User: What surface of this bacterial L-rhamnose mutarotase is the nanobody to cover?

Target: MKRIAEIIRVKKDRLSEYVKLHNNIPDEVLVEIKKANISNYSIFLDKETLFAYFEYTGDDFERDMSRMAKSEIIKIWWRKTDLCQEPFLDRDQGDWWKKLEQVFLWSK

Starting nanobody: EVKLVESGGGLVQPGGSLRLSCAASGSIEDLAQIGWYRQTPGKQRDLVADITGDGSTNYGDSVKGRFTISRDNTKNTVYLQMNSLKPEDTAVYYCYGPGQFGLSYWGQGTQVTVSS

Co-folded model of the target and the binder:
């Protein structure tokens, strides 16, 4: 299992649009996320910063993400959400969201 | 599947100009951002410029004022106009589009050489 935490900014004039999109997320998008072995996916907002957390339970992360990225439903969804977002300048090269380092884990 | 193909690299004298092109096989409107990185041997790839779907641009500090990025959605192409070129601009220039979940799309690169 991989635990992934990431941050990105939301544009000030698109914050309400971003929240509304996620209040009305299509079921087909959720099906594709589940097929990619992603679970416990949540997004938090503080001011203009979005914090996402999800867990990956598959055996080949790159393969599963590549398959999801070919979905037309996912491409349409990402186009809408990407337009609302503003990436951090200090993110890893080629990434849209900035990855965070896990500094503590307690699992019972 | 998006493929990115660069063109327009070559040799140029200091003070000269080049225009790089990046053609995409899919619609560039499907990419939230598309842009250019450059790499010299032994160094990490550095951001040169990028442009978003809404036309917002961002430039690396060393090229600001000299380079201009633009997009033509009808030709499915992004351009990098490079003016006032310096020897330190010598690098392999890569077209890129960032992706979700650690995915990214990179071209194979085009060499730009600025020789005195």

Model: A patch of helices and loops with a little strand, mixing hydrophobic and charged side chains. All structures and binding effects here are computed, so they may be mistaken. Numbering runs sequentially along each chain, with no antibody scheme. Each round mutates the working design, the best nanobody so far.

User: The starting design has no reliable placement, so its contacts are unknown. Evaluate D30→K in CDR1 with Q100→L in CDR3: better, worse or equivalent?

Model: Worse, by prediction, and the placement stays uncertain. One mutation reverses a charge and the other removes a polar amide, but neither can be singled out.

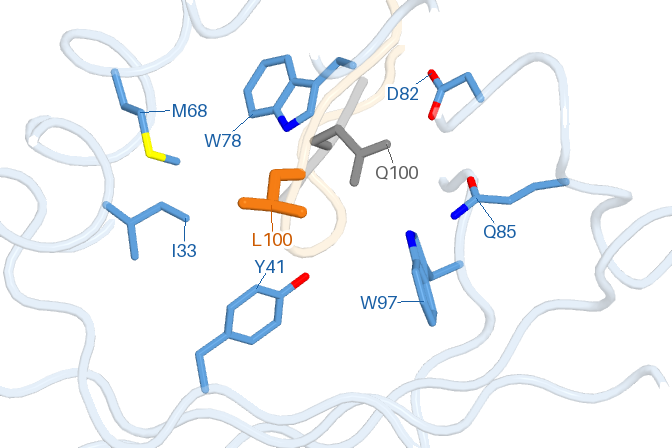
Q100→L near target W78, D82, Q85 and W97, with the old side chain gray, the new one orange and target residues blue. Only one of the repeated predictions is pictured each time, with dashes for its possible hydrogen bonds; the text follows the consensus of the predictions, so the two can differ.

User: Would you expect D30→S alone, again with no known contacts, to destabilise the complex?

Model: Yes, it is likely destabilised. The negative charge may be useful, though without a dependable pose that is a guess.

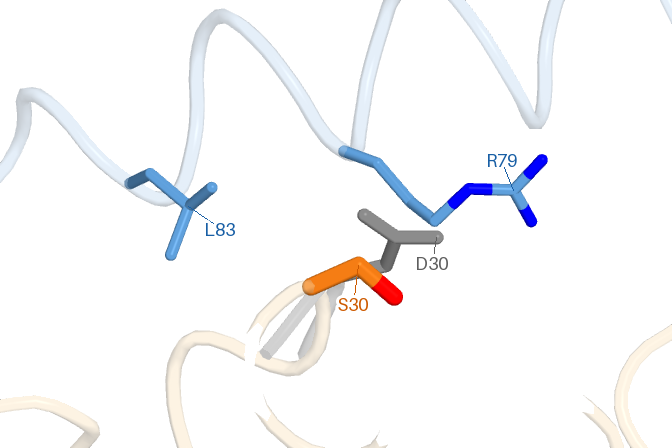
D30→S near target R79 and L83, with the old binder laid onto the new pose.

User: In what direction, if any, would F101→S move binding? This CDR3 residue has no established partners either.

Model: Downward, in the prediction, and the pose remains unresolved. Serine plausibly gives up hydrophobic surface that the ring could bury.

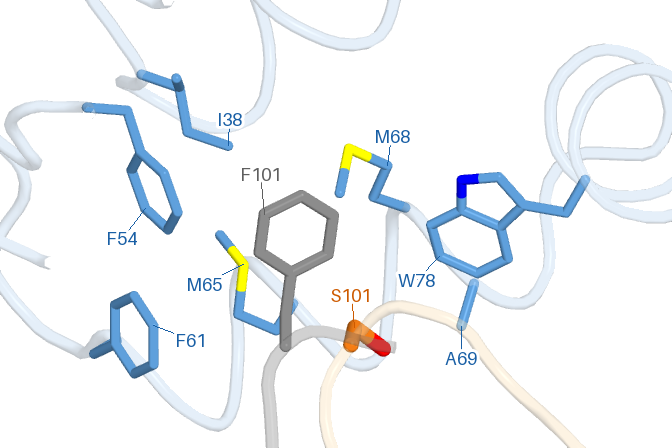
F101→S near target I38, F54, M65, M68 and W78.

User: Characterise the effect of L103→K, also in CDR3 and without known contacts.

Model: Unfavourable: predicted binding suffers, and the pose is still unclear. A charge may be a poor substitute for leucine's hydrocarbon, but no contacts confirm that.

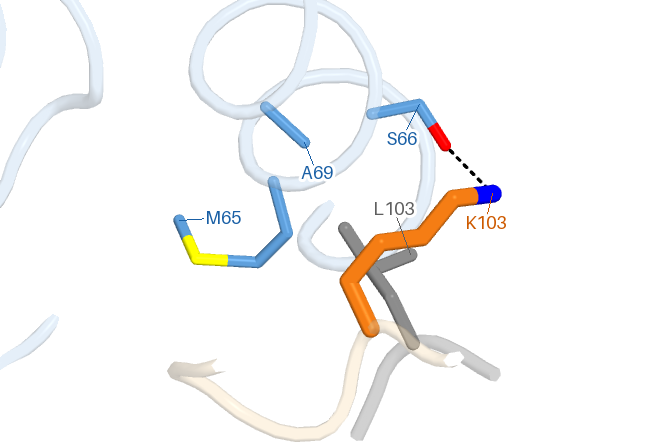
L103→K near target M65, S66 and A69.

User: How does binding shift, if at all, with Q33→A in CDR1, whose partners are also unknown?

Model: It is predicted to shift upward, and a credible pose appears, with A33 grazing target W96. The smaller side chain may let the nanobody settle against that ring. The working design now carries A33.

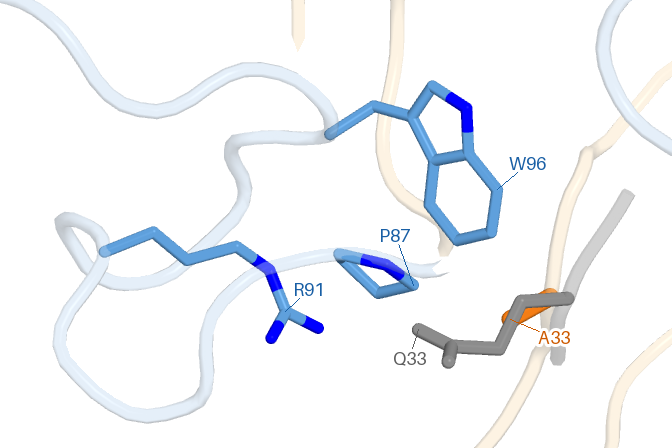
Q33→A near target P87, R91 and W96.

User: S104 in CDR3 rests against target G94. Is S104→R better, worse or equivalent?

Model: Better, as modelled, so it is kept. Arginine retains the G94 contact and forms a salt bridge with target D95, which probably outweighs having the positive target K99 nearby. Elsewhere, binder P98 meets target D95, binder Q100 hydrogen-bonds to target Q85, and binder L103 reaches target W78.

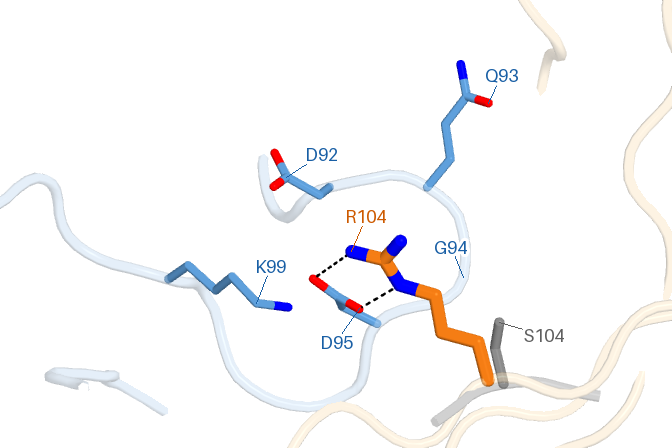
S104→R near target G94, D95 and K99.

User: L103 lies against target M65 and W78, and R104 against target G94 and D95. Would L103→I with R104→G destabilise the complex?

Model: Yes, severely, according to the prediction, and the pose becomes unreliable. Glycine cannot make the salt bridge, and isoleucine branches closer to the backbone than leucine. Either could be responsible.

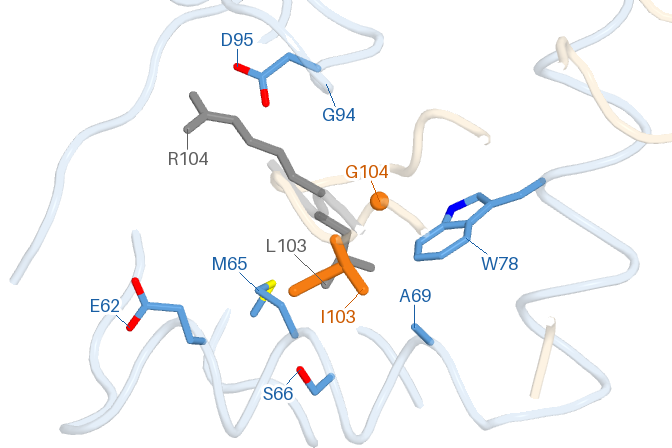
L103→I and R104→G near target M65, W78, G94 and D95.

User: L31 in CDR1 only brushes target D82. Which way would L31→F move binding?

Model: Predicted binding stays about level. Phenylalanine brushes D82 too, suggesting that this side chain is peripheral. Binder E29 gains a backbone hydrogen bond to target R79 without evident benefit, and L31 stays.

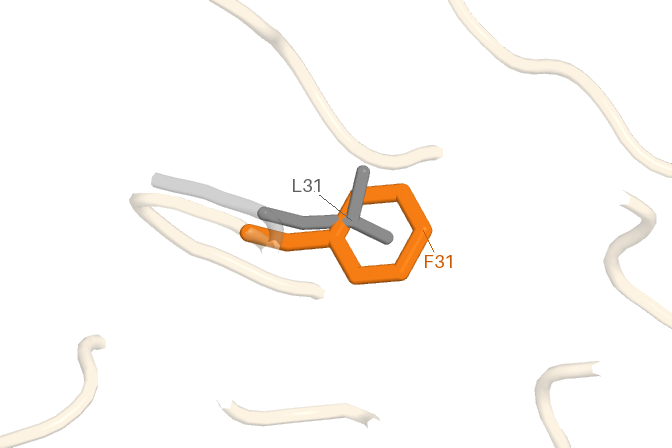
L31→F, with no target residue close enough to be drawn.

User: Characterise L31→I with Y105→D. L31 skims target D82, and Y105 in CDR3 skims target A69.

Model: Very unfavourable: expected binding drops sharply and the placement turns uncertain. Such light contacts don't explain this. Replacing the tyrosine with a charge might disturb CDR3, but the mutations aren't tested separately.

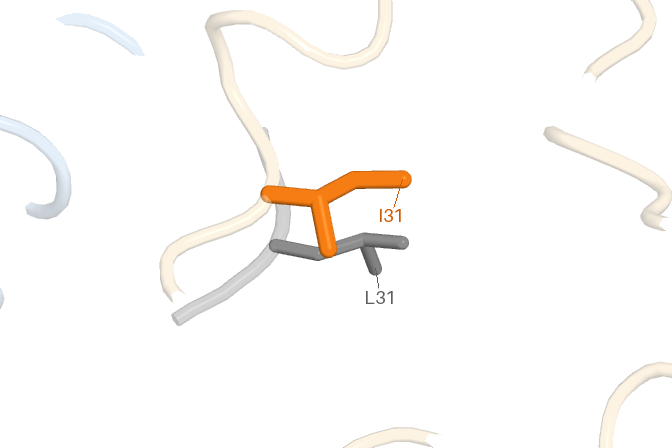
L31→I laid onto the earlier design's pose, with no target residue close enough to be drawn.

User: Q100 lies against target W78 and hydrogen-bonds to target D82, Q85 and W97. How does binding shift with Q100→F?

Model: Downward, as computed. The ring contacts W78 and D82 but cannot make those hydrogen bonds, which is the likely cost. Binder L103 also loses target W78, while binder E29 gains a backbone hydrogen bond to target R79.

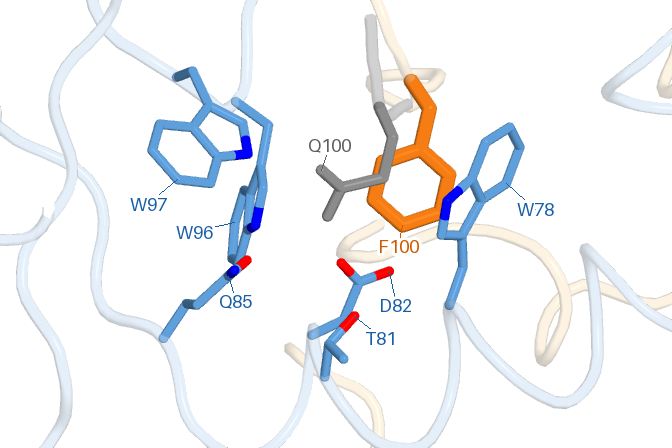
Q100→F near target W78, D82, Q85 and W97.

User: Evaluate L103→W, where leucine sits against target M65 and W78.

Model: A far worse binder, by prediction, with no trustworthy pose. Tryptophan is hydrophobic too, but probably too bulky for the space.

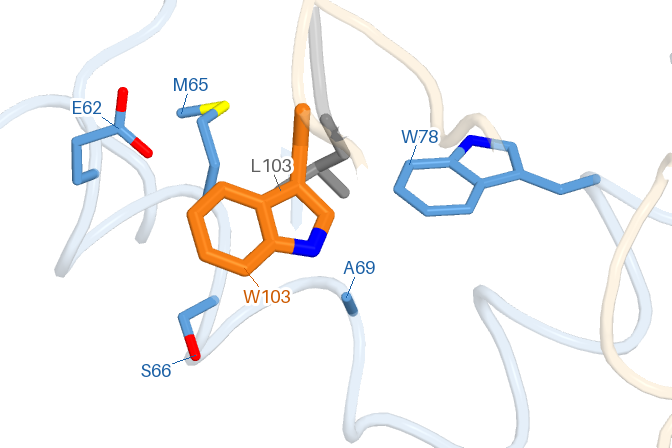
L103→W near target M65, S66, A69 and W78.

User: E29 in CDR1 makes only glancing contact with target R79. Would E29→L destabilise the complex?

Model: Yes, the model has it greatly destabilised, with no settled placement. The contact alone doesn't account for that. Glutamate may offer longer-range attraction to the arginine, or help shape CDR1.

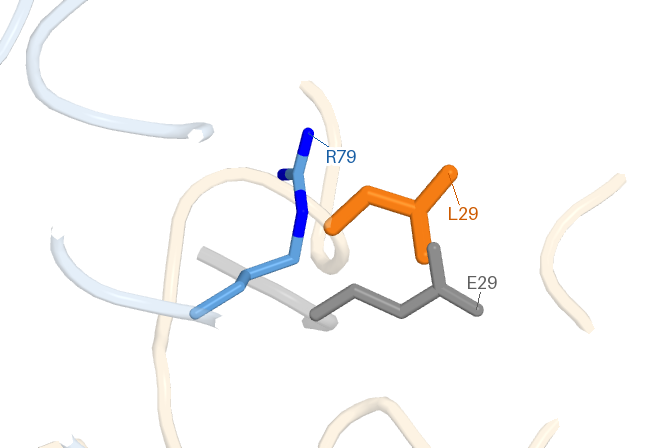
E29→L near target R79.

User: P98 in CDR3 presses against target D95 and W96. In what direction would P98→A move binding?

Model: Upward, in the prediction, and A98 joins the working design. Alanine only grazes target G94, D95 and W96, but binder A33 and T52 now nestle against target W96, and binder Y37 against target G94. Removing the proline ring may let these neighbours close in.

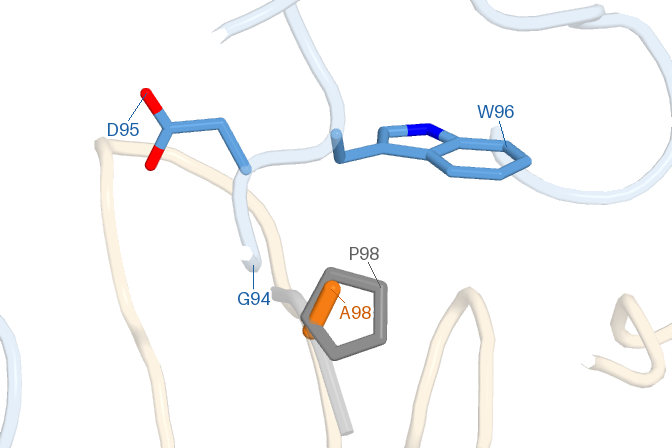
P98→A near target G94, D95 and W96.

User: Characterise Y96→P, at the base of CDR3, where the binder's tyrosine leans on target G94.

Model: Strongly unfavourable for predicted binding, and the pose is no longer dependable. Proline removes both the aromatic ring and a backbone NH, so it may distort the strand leading into CDR3.

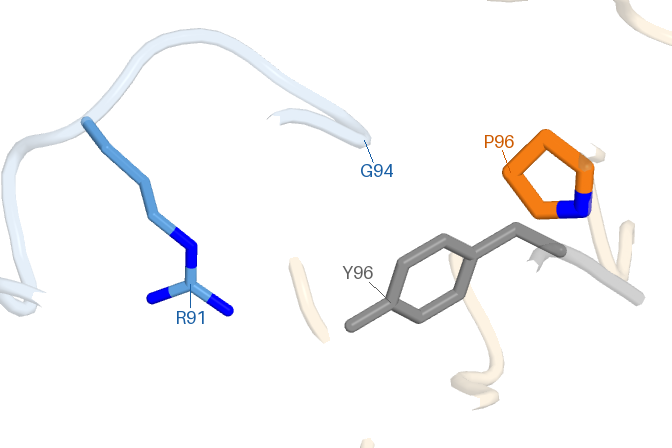
Y96→P laid onto the earlier design's pose, near target R91 and G94.

User: How does binding shift with L103→Y, given leucine's contacts with target M65 and W78?

Model: Far downward, as modelled. Tyrosine contacts target M65 and S66 but loses W78. Binder A32 also loses its packing with target D82, and binder Y37 with target G94. Taken with the other substitutions here, this suggests a site that needs leucine's shape as well as its hydrophobicity.

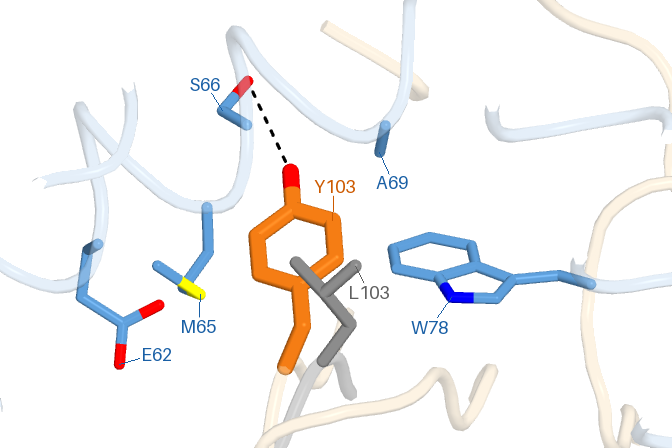
L103→Y near target M65, S66 and W78.

User: L31 brushes target D82, and D54 in CDR2 forms a salt bridge with target K11. Evaluate L31→F with D54→N.

Model: About equivalent, by prediction, so neither is kept. F31 still brushes D82. N54 loses the salt bridge but lies against target K11 and L83 and hydrogen-bonds to the backbone of target Q85. Since L31→F alone changes little, the charge at 54 looks replaceable.

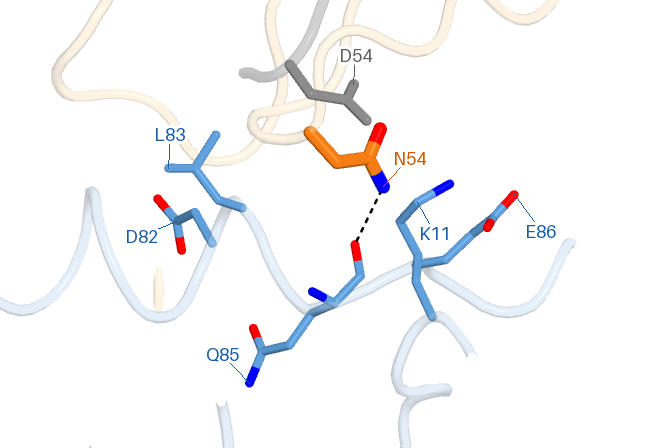
D54→N near target K11, L83 and Q85.

User: Would L31→R with G99→L destabilise the complex? L31 skims target D82, and G99 in CDR3 skims target W96.

Model: Yes, a large destabilisation is expected. R31 skims D82 without forming a salt bridge, and L99 lightly meets target A69, W78 and W96. Binder L103 gains target S66, while binder Y37 loses target G94. The loop may need glycine's small size or flexibility, though the arginine could share the blame.

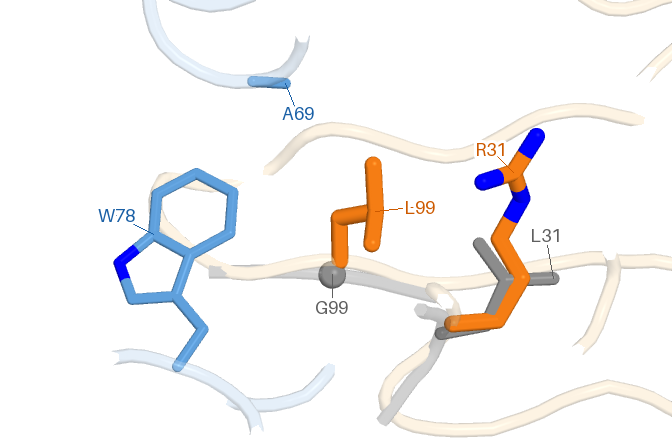
G99→L and L31→R, with target A69 and W78.

User: D54 pairs with target K11. R104 contacts target G94, salt-bridges to target D95 and hydrogen-bonds to the backbone of target Q93. Which way would D54→S with R104→Q move binding?

Model: Upward, as computed, and both are carried forward. Q104 keeps the Q93 and G94 contacts and hydrogen-bonds to D95. S54 only grazes target K11, L83 and E86, while binder S56 gains hydrogen bonds to K11 and E86.

Binder D30 loses a salt bridge with target K75, and binder Y37 and W106 lose packing with target G94 and Q93, respectively. The new hydrogen bonds may more than compensate, but neither mutation can be credited alone.

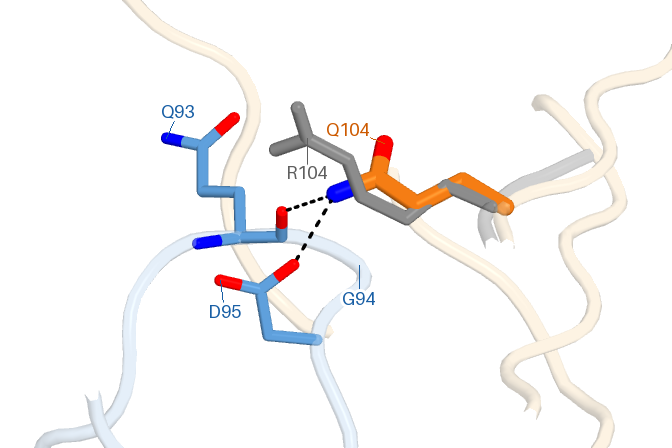
R104→Q near target Q93, G94 and D95.

User: Characterise S54→L, where serine lightly meets target K11, L83 and E86.

Model: Unfavourable: predicted binding suffers. Leucine lies against target K11, R14 and L83, but binder S56 loses its hydrogen bonds to target K11 and E86. A bulky hydrophobic group probably crowds this charged corner, so S54 stays.

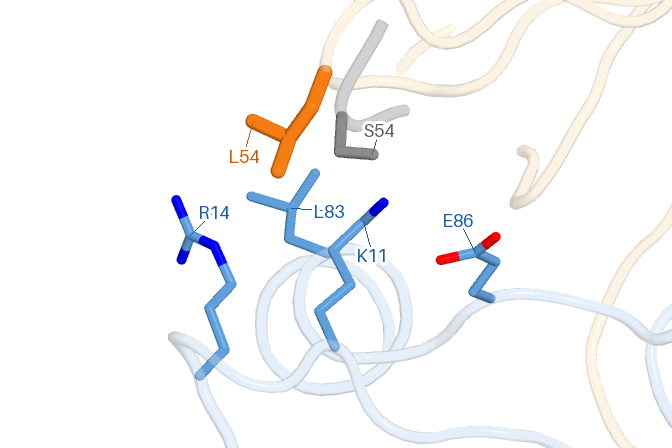
S54→L near target K11, R14, L83 and E86.

User: Which design comes out best overall?

Model: The one carrying Q33→A, D54→S, P98→A and S104→Q, the last reached by way of arginine. It is predicted to bind far better than the start, with a confidently modelled interface.

Final nanobody: EVKLVESGGGLVQPGGSLRLSCAASGSIEDLAAIGWYRQTPGKQRDLVADITGSGSTNYGDSVKGRFTISRDNTKNTVYLQMNSLKPEDTAVYYCYGAGQFGLQYWGQGTQVTVSS

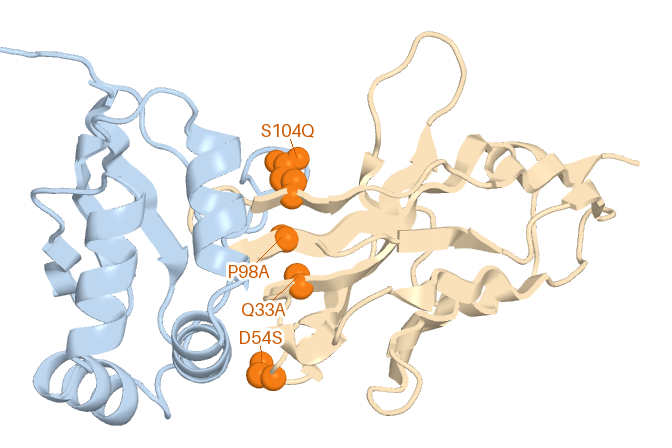
The final complex, with the target pale blue, the binder pale orange and side chains that differ from the start as orange spheres.

User: What does this target want from a binder?

Model: The predictions favour a hydrophobic anchor in CDR3. Binder F101 sits among target I38, Y41, F54, M65, M68 and W78, with binder L103 alongside against target M65, S66 and W78. Next to them, binder Q100 supplies an amide for target D82, Q85 and W97.

Around target W96, they favour small side chains, with alanine at binder positions 33 and 98. The target's Q93 to D95 stretch suits a long polar side chain at binder 104, glutamine or arginine, supported by binder Y37 and Y96. At the edges, binder D30 pairs with target R79, binder D50 with target R91, and binder S56 with target K11 and E86. Position 54 seems best kept small and polar, while 31 tolerates leucine or phenylalanine.

On the binder, the predictions argue against shrinking F101, putting a charge or large ring at 103, making 29, 54 or 100 hydrophobic, removing the acid at 30, and placing proline at 96. Replacing G99 or Y105 also looks risky, though that evidence comes only from paired mutations.